# Fitting a helical minibinder to a hemerythrin-like domain

An oily patch surrounded by charges poses a double problem: a binder must cover the nonpolar side chains closely without stranding charged groups away from water. A 76-residue minibinder faced such a surface on a hemerythrin-like domain-containing protein from a Planctomycetota bacterium. All structures and outcomes here were predicted by a model, and none was verified by experiment.

Target sequence: MKFINEIDLILHELSENNLNYEDKAFKSKFELLDDLFLKQFMGENLLLLNEMTADCMNHKMDHDVMSNRLIKFKREVGESHEKRVHIVSEIQSWLINHVENFHS

Starting binder: MTKKEKQEEIEELIDEFVDDFKKEKKKFLKDADEDEADEVAEIFRGSFKNMQEELVKEVKKKGLLPDEEEEEEEER

Computed backbone of the complex, before any changes:
């Protein structure tokens, strides 16, 4: 879970400064978040795909869910400030549940 | 090679693969309009899976995964 703390810090920063960020600055920070999630999922998936237990497959499937959502979120954060708030909150909720379910 | 050194090489490979993926995504999105961008994003969803499989193959080829003998002794 090398990048989880860094991901958490970025999500916190986006949540607290959501209305203060210019669109370009917000999108740049969101791109960094997307990069860290990709790196985190690839690193974890190396071990999960090597084990292939049912729990490992559920863990990887949860990565796939967020990876797919991030593609759509990246477009949607440019649509309105209200969507930015909802997207950051949804990602934070996903992360809390994911860590509790698979990284406790 | 130590466990830490293997992990550092894995992280370097991950960085390289992610950078390559980003370049491909950016190149296609730069040329696409907004409607086409959604279709390209769907294609890259499948490309992420392929990139993961290629990374696993390269990591195994280089012998960078944890030693299974150590895991087997502990759990079996």

At the start, the binder's first two helices lay across the target's Leu38, Met42 and Leu46, with salt bridges alongside. Each candidate was made from the running best and compared with it.

## Candidate 1: L55I

L55I versus the running best, in predicted binding: a large advantage to the running best. Binder Leu55, in helix 2, had rested against target Met42, whereas the variant yielded no reliable complex. Isoleucine branches closer to the backbone, which may have spoiled the fit.

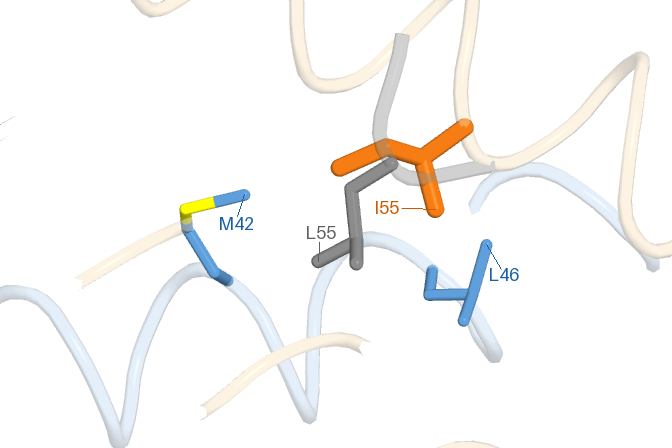
L55I near target Met42 and Leu46, with the old side chain gray, the new one orange and target residues blue. Each close-up shows one of several predicted models, with close polar atoms joined by dashes; the text follows the consensus of the predictions, so the two can differ.

## Candidate 2: A37E

For the A37E variant, binding probably improved, and it became the running best. Neither side chain at this helix 2 position steadily touched the target, so the cause was unclear. Elsewhere, binder Glu11 and Ile14 gained contact with target Phe3, and binder Val56 with target Leu49.

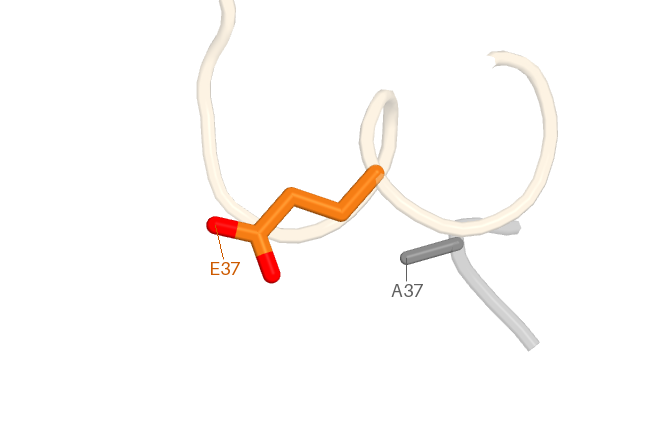
A37E, with no target residue close enough to draw.

## Candidate 3: V56A

In this binder, V56A did not appreciably alter predicted binding and was set aside. Binder Val56, in helix 2, had leaned on target Leu46 and Leu49, which alanine only grazed. That nonpolar contact was apparently dispensable.

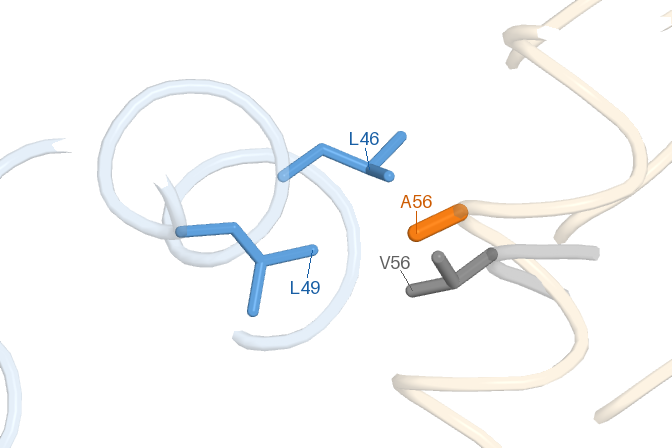
V56A beside target Leu46 and Leu49.

## Candidate 4: I14L, F48Y, V59I

Judged against the running best, the modelled hold of the I14L, F48Y, V59I variant was far looser. Binder Ile14 had met target Phe3, Lys39 and Met42, while binder Phe48 and Val59 had met target Leu38 and Leu46, respectively. No dependable pose remained. Altered branching, a buried hydroxyl or extra bulk could each have been responsible.

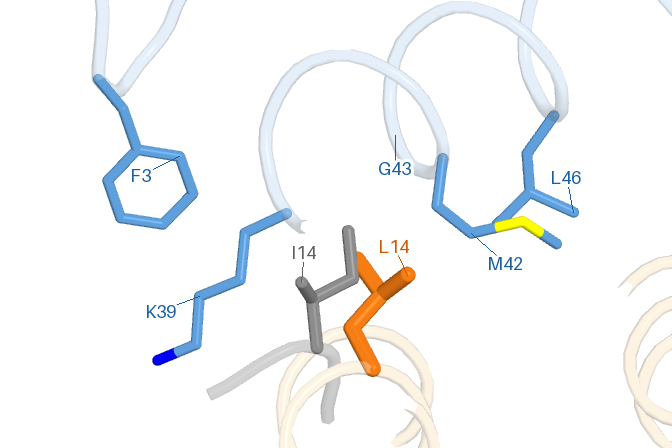
I14L amid target Phe3, Lys39, Met42, Gly43 and Leu46.

## Candidate 5: E73G

Per the model, E73G probably left recognition of the target intact, and the running best stood. This binder loop position made no lasting target contact as either glutamate or glycine.

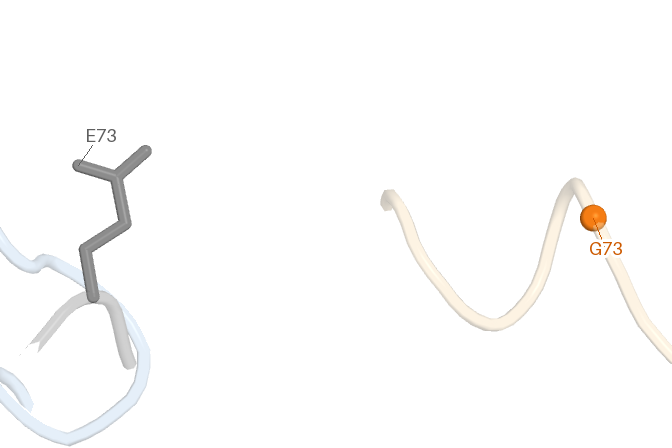
E73G, with the old binder overlaid on the new pose and no target residue in range.

## Candidate 6: E11L

E11L versus the running best, in computed binding: advantage to the running best. Binder Glu11, in helix 1, had touched target Met1, Lys2 and Phe3, hydrogen-bonding to the Lys2 backbone. Leucine kept Met1 and Phe3, but its side chain cannot form hydrogen bonds, a plausible reason for the decline. Binder Ile14 also lost target Phe3.

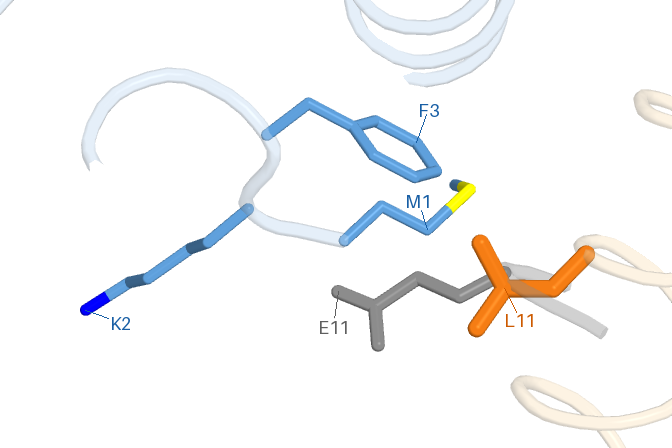
E11L beside target Met1, Lys2 and Phe3.

## Candidate 7: K25R, V56A, E72F

For the K25R, V56A, E72F variant, binding probably persisted unchanged, and the replacements were not kept. The pose shifted, and binder residue 25 switched its salt bridge from target Glu31 to Asp34, remaining near the like-charged Lys74. Binder Ala56 retained only target Leu49, and position 72, in helix 3, stayed clear of the target. Gains and losses may have cancelled.

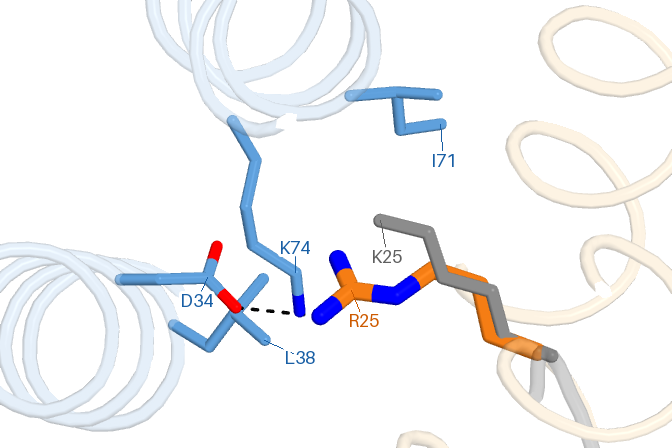
K25R near target Asp34, Leu38, Ile71 and Lys74, with the old binder overlaid on the new pose.

## Candidate 8: R45T

In this binder, R45T boosted predicted binding and joined A37E in the running best. Binder Arg45, in helix 2, had only skimmed target Asn68 and Ile71, and threonine just brushed Asn68. Binder Glu34 and Glu37 newly reached target Arg75 and Lys72, respectively, although binder Asp38 lost its salt bridge to Arg75. Removing a long cation perhaps eased the approach to this positive stretch.

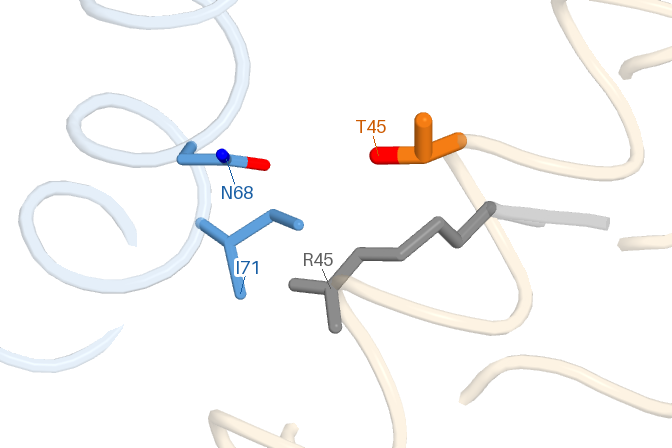
R45T beside target Asn68 and Ile71.

## Candidate 9: Q7D, E11R, V40W

Judged against the running best, the Q7D, E11R, V40W variant's predicted grip was much weaker. Binder Arg11 formed a salt bridge with target Glu6 and kept Phe3, but lost Met1 and the Lys2 backbone bond. Binder position 7 still grazed target Met1, while Trp40 lacked valine's faint contact with target Ile71. The lost hydrogen bond echoed E11L, though no replacement could be singled out.

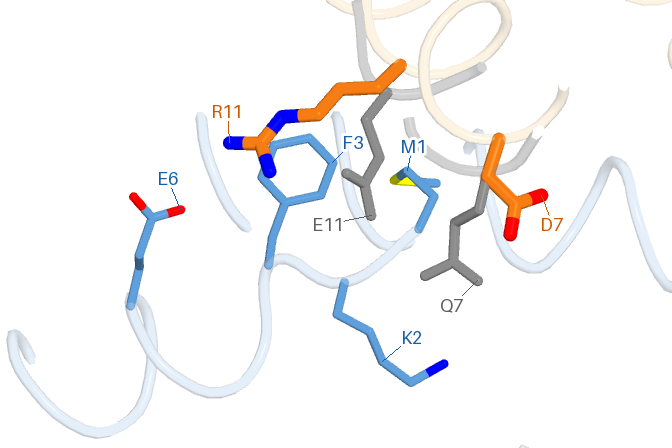
E11R and Q7D near target Met1, Lys2, Phe3 and Glu6.

## Candidate 10: K25R

Per the model, K25R alone probably impaired recognition. Binder Lys25, in helix 1, by now had no steady partner. Arginine paired with target Asp34 but approached the positive Lys74, and binder Glu11 traded its backbone bond and its contacts with target Met1 and Phe3 for a salt bridge to Lys2. The new ion pairs apparently did not repay those costs.

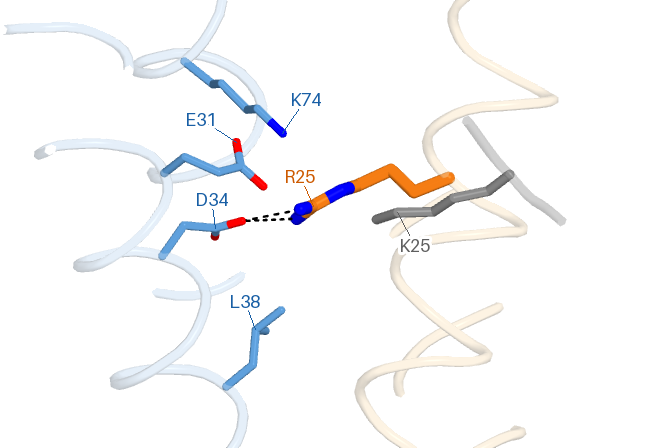
K25R near target Glu31, Asp34, Leu38 and Lys74, with the old binder overlaid on the new pose.

## Candidate 11: E12D

E12D versus the running best, in predicted binding: a tie, so glutamate stayed. The replacement shortened an acidic helix 1 side chain that had no steady target contact before or after.

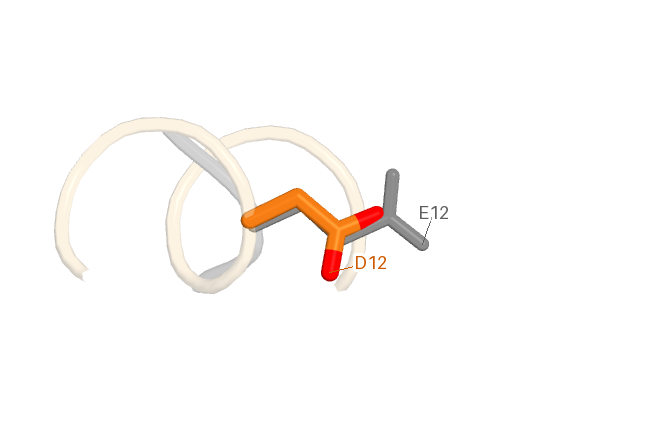
E12D, with no target residue near enough to show.

## Candidate 12: D15T, V18I, F21W

For the D15T, V18I, F21W variant, binding probably deteriorated. In helix 1, binder Thr15 could not sustain aspartate's salt bridge to target Lys39, and Trp21 lost phenylalanine's contact with target Leu38. Binder Ile18 added target Met42 to Leu38 and Lys39. The losses seemed to outweigh that gain, but their separate effects were unknown.

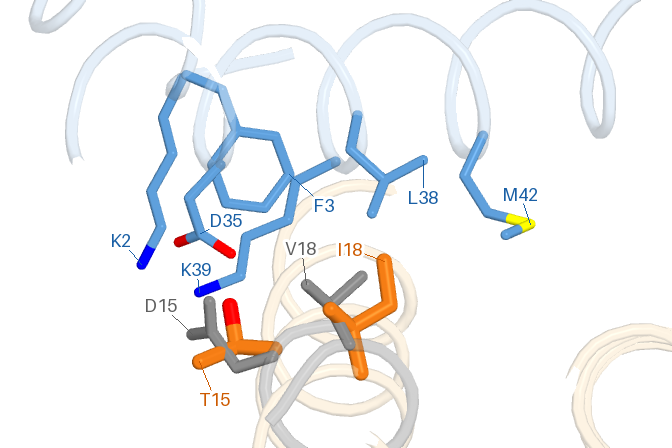
V18I and D15T near target Lys2, Phe3, Asp35, Leu38, Lys39 and Met42.

## Candidate 13: E34G

In this binder, E34G reduced modelled binding. Binder Glu34 had lain against target Arg75, which glycine scarcely reached, and binder Glu37 lost target Lys72. Glycine removed a complementary charge and may also have loosened helix 2.

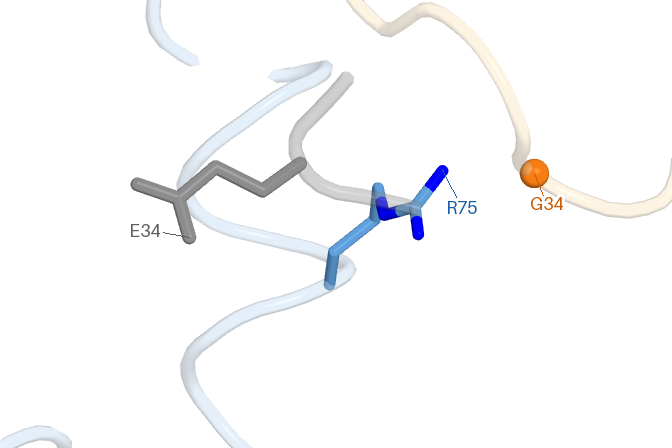
E34G beside target Arg75, with the old binder overlaid on the new pose.

## Candidate 14: K25R, Q52N, E72F

Judged against the running best, the K25R, Q52N, E72F variant's predicted hold was firmer, and all three replacements were carried forward. Binder Gln52, in helix 2, had hydrogen-bonded to the backbone of target Met42; the shorter asparagine bonded to target Asn45 instead. Binder Arg25 paired with target Asp34 and, along with binder Leu29, met target Ile71. Binder Phe72 made no steady contact.

K25R had been unfavorable alone, and neutral alongside V56A and E72F in an earlier background. That made Q52N a plausible contributor, but it was never tested separately.

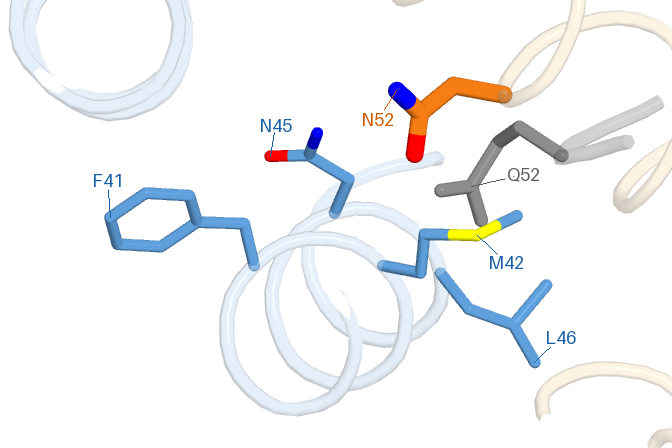
Q52N near target Phe41, Met42, Asn45 and Leu46.

## Candidate 15: A41N, K49R, K62Q

Per the model, A41N, K49R and K62Q together probably impaired recognition severely. In helix 2, binder Ala41 had touched target Ile71 and made a backbone hydrogen bond to Asn68; asparagine kept only Ile71. Binder Arg49 preserved lysine's salt bridge to target Asp64, and position 62 remained out of contact. Suspicion therefore fell on position 41, without proof.

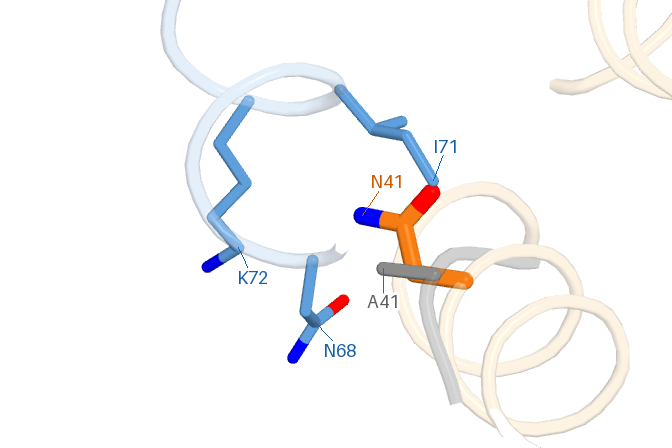
A41N near target Asn68, Ile71 and Lys72.

## Candidate 16: E12D

E12D versus the updated running best, in computed binding: a tie, and it was not kept. Neither acid engaged the target, although neighboring binder Glu11 regained contact with target Lys2.

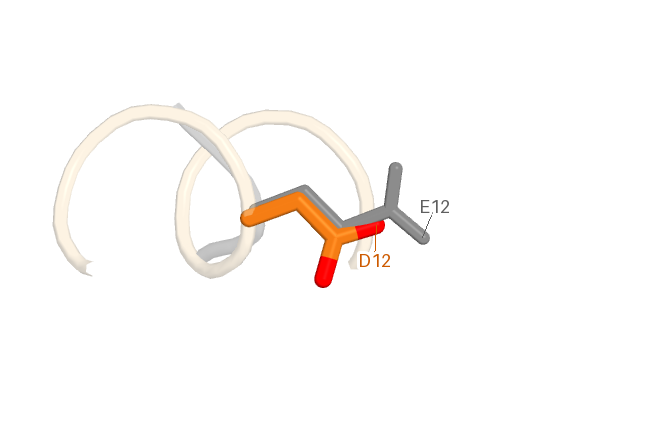
E12D, with no target residue within drawing distance.

## Candidate 17: E75N

For the E75N variant, binding probably stayed as it was, and so did the running best. The replacement removed a charge from the binder's terminal loop, where neither residue steadily touched the target.

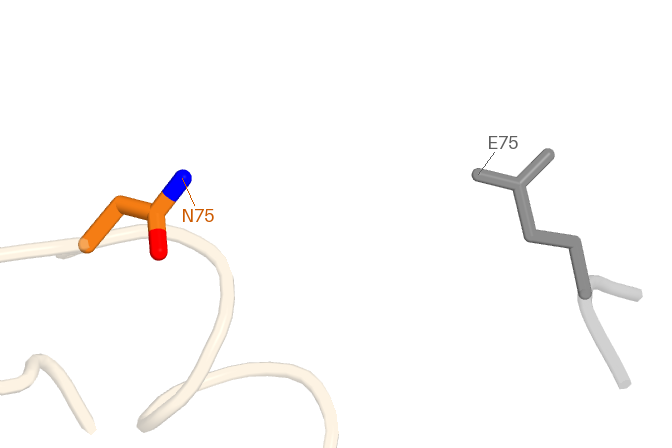
E75N, with the old binder overlaid on the new pose and no target residue nearby.

## Candidate 18: L29G

In this binder, L29G weakened predicted binding. Binder Leu29 had covered target Ile71, a contact that glycine lost. Both the missing nonpolar surface and a more flexible helix 1 could have contributed.

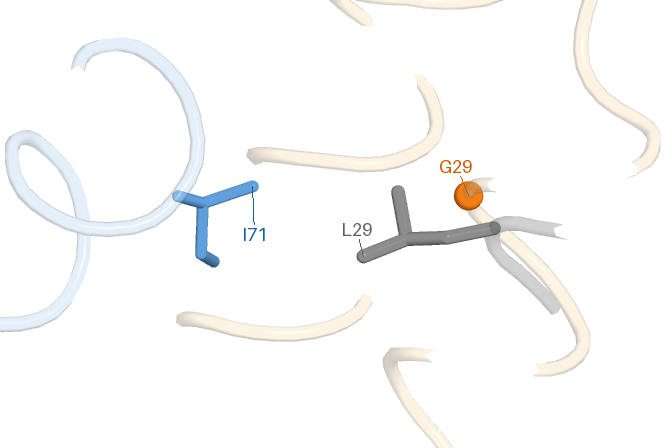
L29G beside target Ile71.

## Candidate 19: A41N

Judged against the running best, the A41N variant's modelled hold was far looser, so this replacement sufficed for a large loss. The backbone bond to target Asn68 vanished again, and asparagine only grazed Ile71. Binder Arg25 and Leu29 also lost Ile71, and binder Asp38 lost its salt bridge to target Lys72. The larger, polar side chain probably pushed apart surfaces that alanine had let meet.

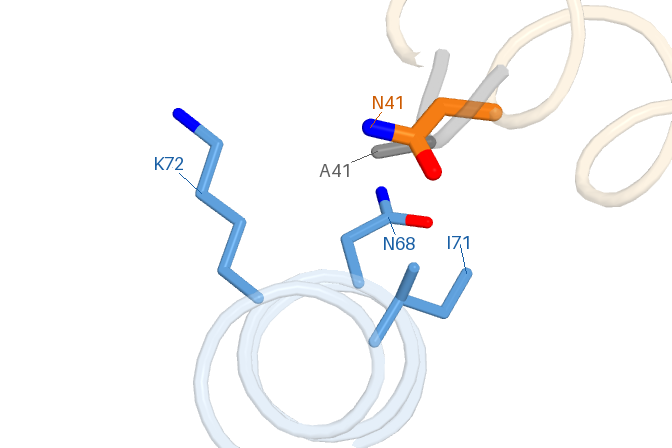
A41N among target Asn68, Ile71 and Lys72.

## What this target wants from a binder

The best design was candidate 14, carrying K25R, A37E, R45T, Q52N and E72F. It had a confidently modelled interface and was predicted to bind far better than the start.

Final binder: MTKKEKQEEIEELIDEFVDDFKKERKKFLKDADEDEEDEVAEIFTGSFKNMNEELVKEVKKKGLLPDEEEEFEEER

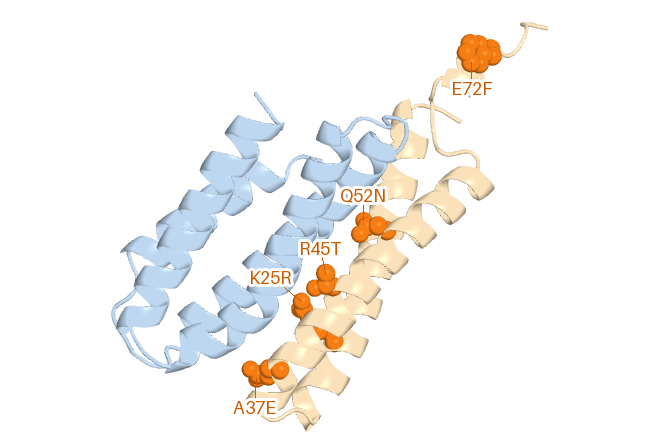
The final complex, with the target pale blue, the binder pale orange and side chains differing from the start as orange spheres.

The predictions favored a nonpolar center, with binder Ile14, Phe17, Val18, Phe21, Phe48, Met51 and Leu55 covering target Leu38 and Met42. Beside it, target Ile71 suited a leucine at binder position 29 and a small alanine at 41. Short polar residues, binder Thr45 and Asn52, hydrogen-bonded to target Asn68 and Asn45.

Around the rim, the favored design matched charges. Binder Asp15, Glu37 and Asp38 paired with target Lys39, Arg75 and Lys72, while binder Lys22, Arg25 and Lys49 paired with target Asp35, Asp34 and Asp64. Arg25 appeared in an improved design only with other replacements. Binder positions 12, 56, 73 and 75 tolerated the changes tried.

The predictions argued against isoleucine at binder position 55, asparagine at 41, glycine at 29 or 34, and leucine in place of Glu11. They also warned against assuming that a similar side chain would fit the center, or that a new salt bridge would pay for disturbed contacts elsewhere.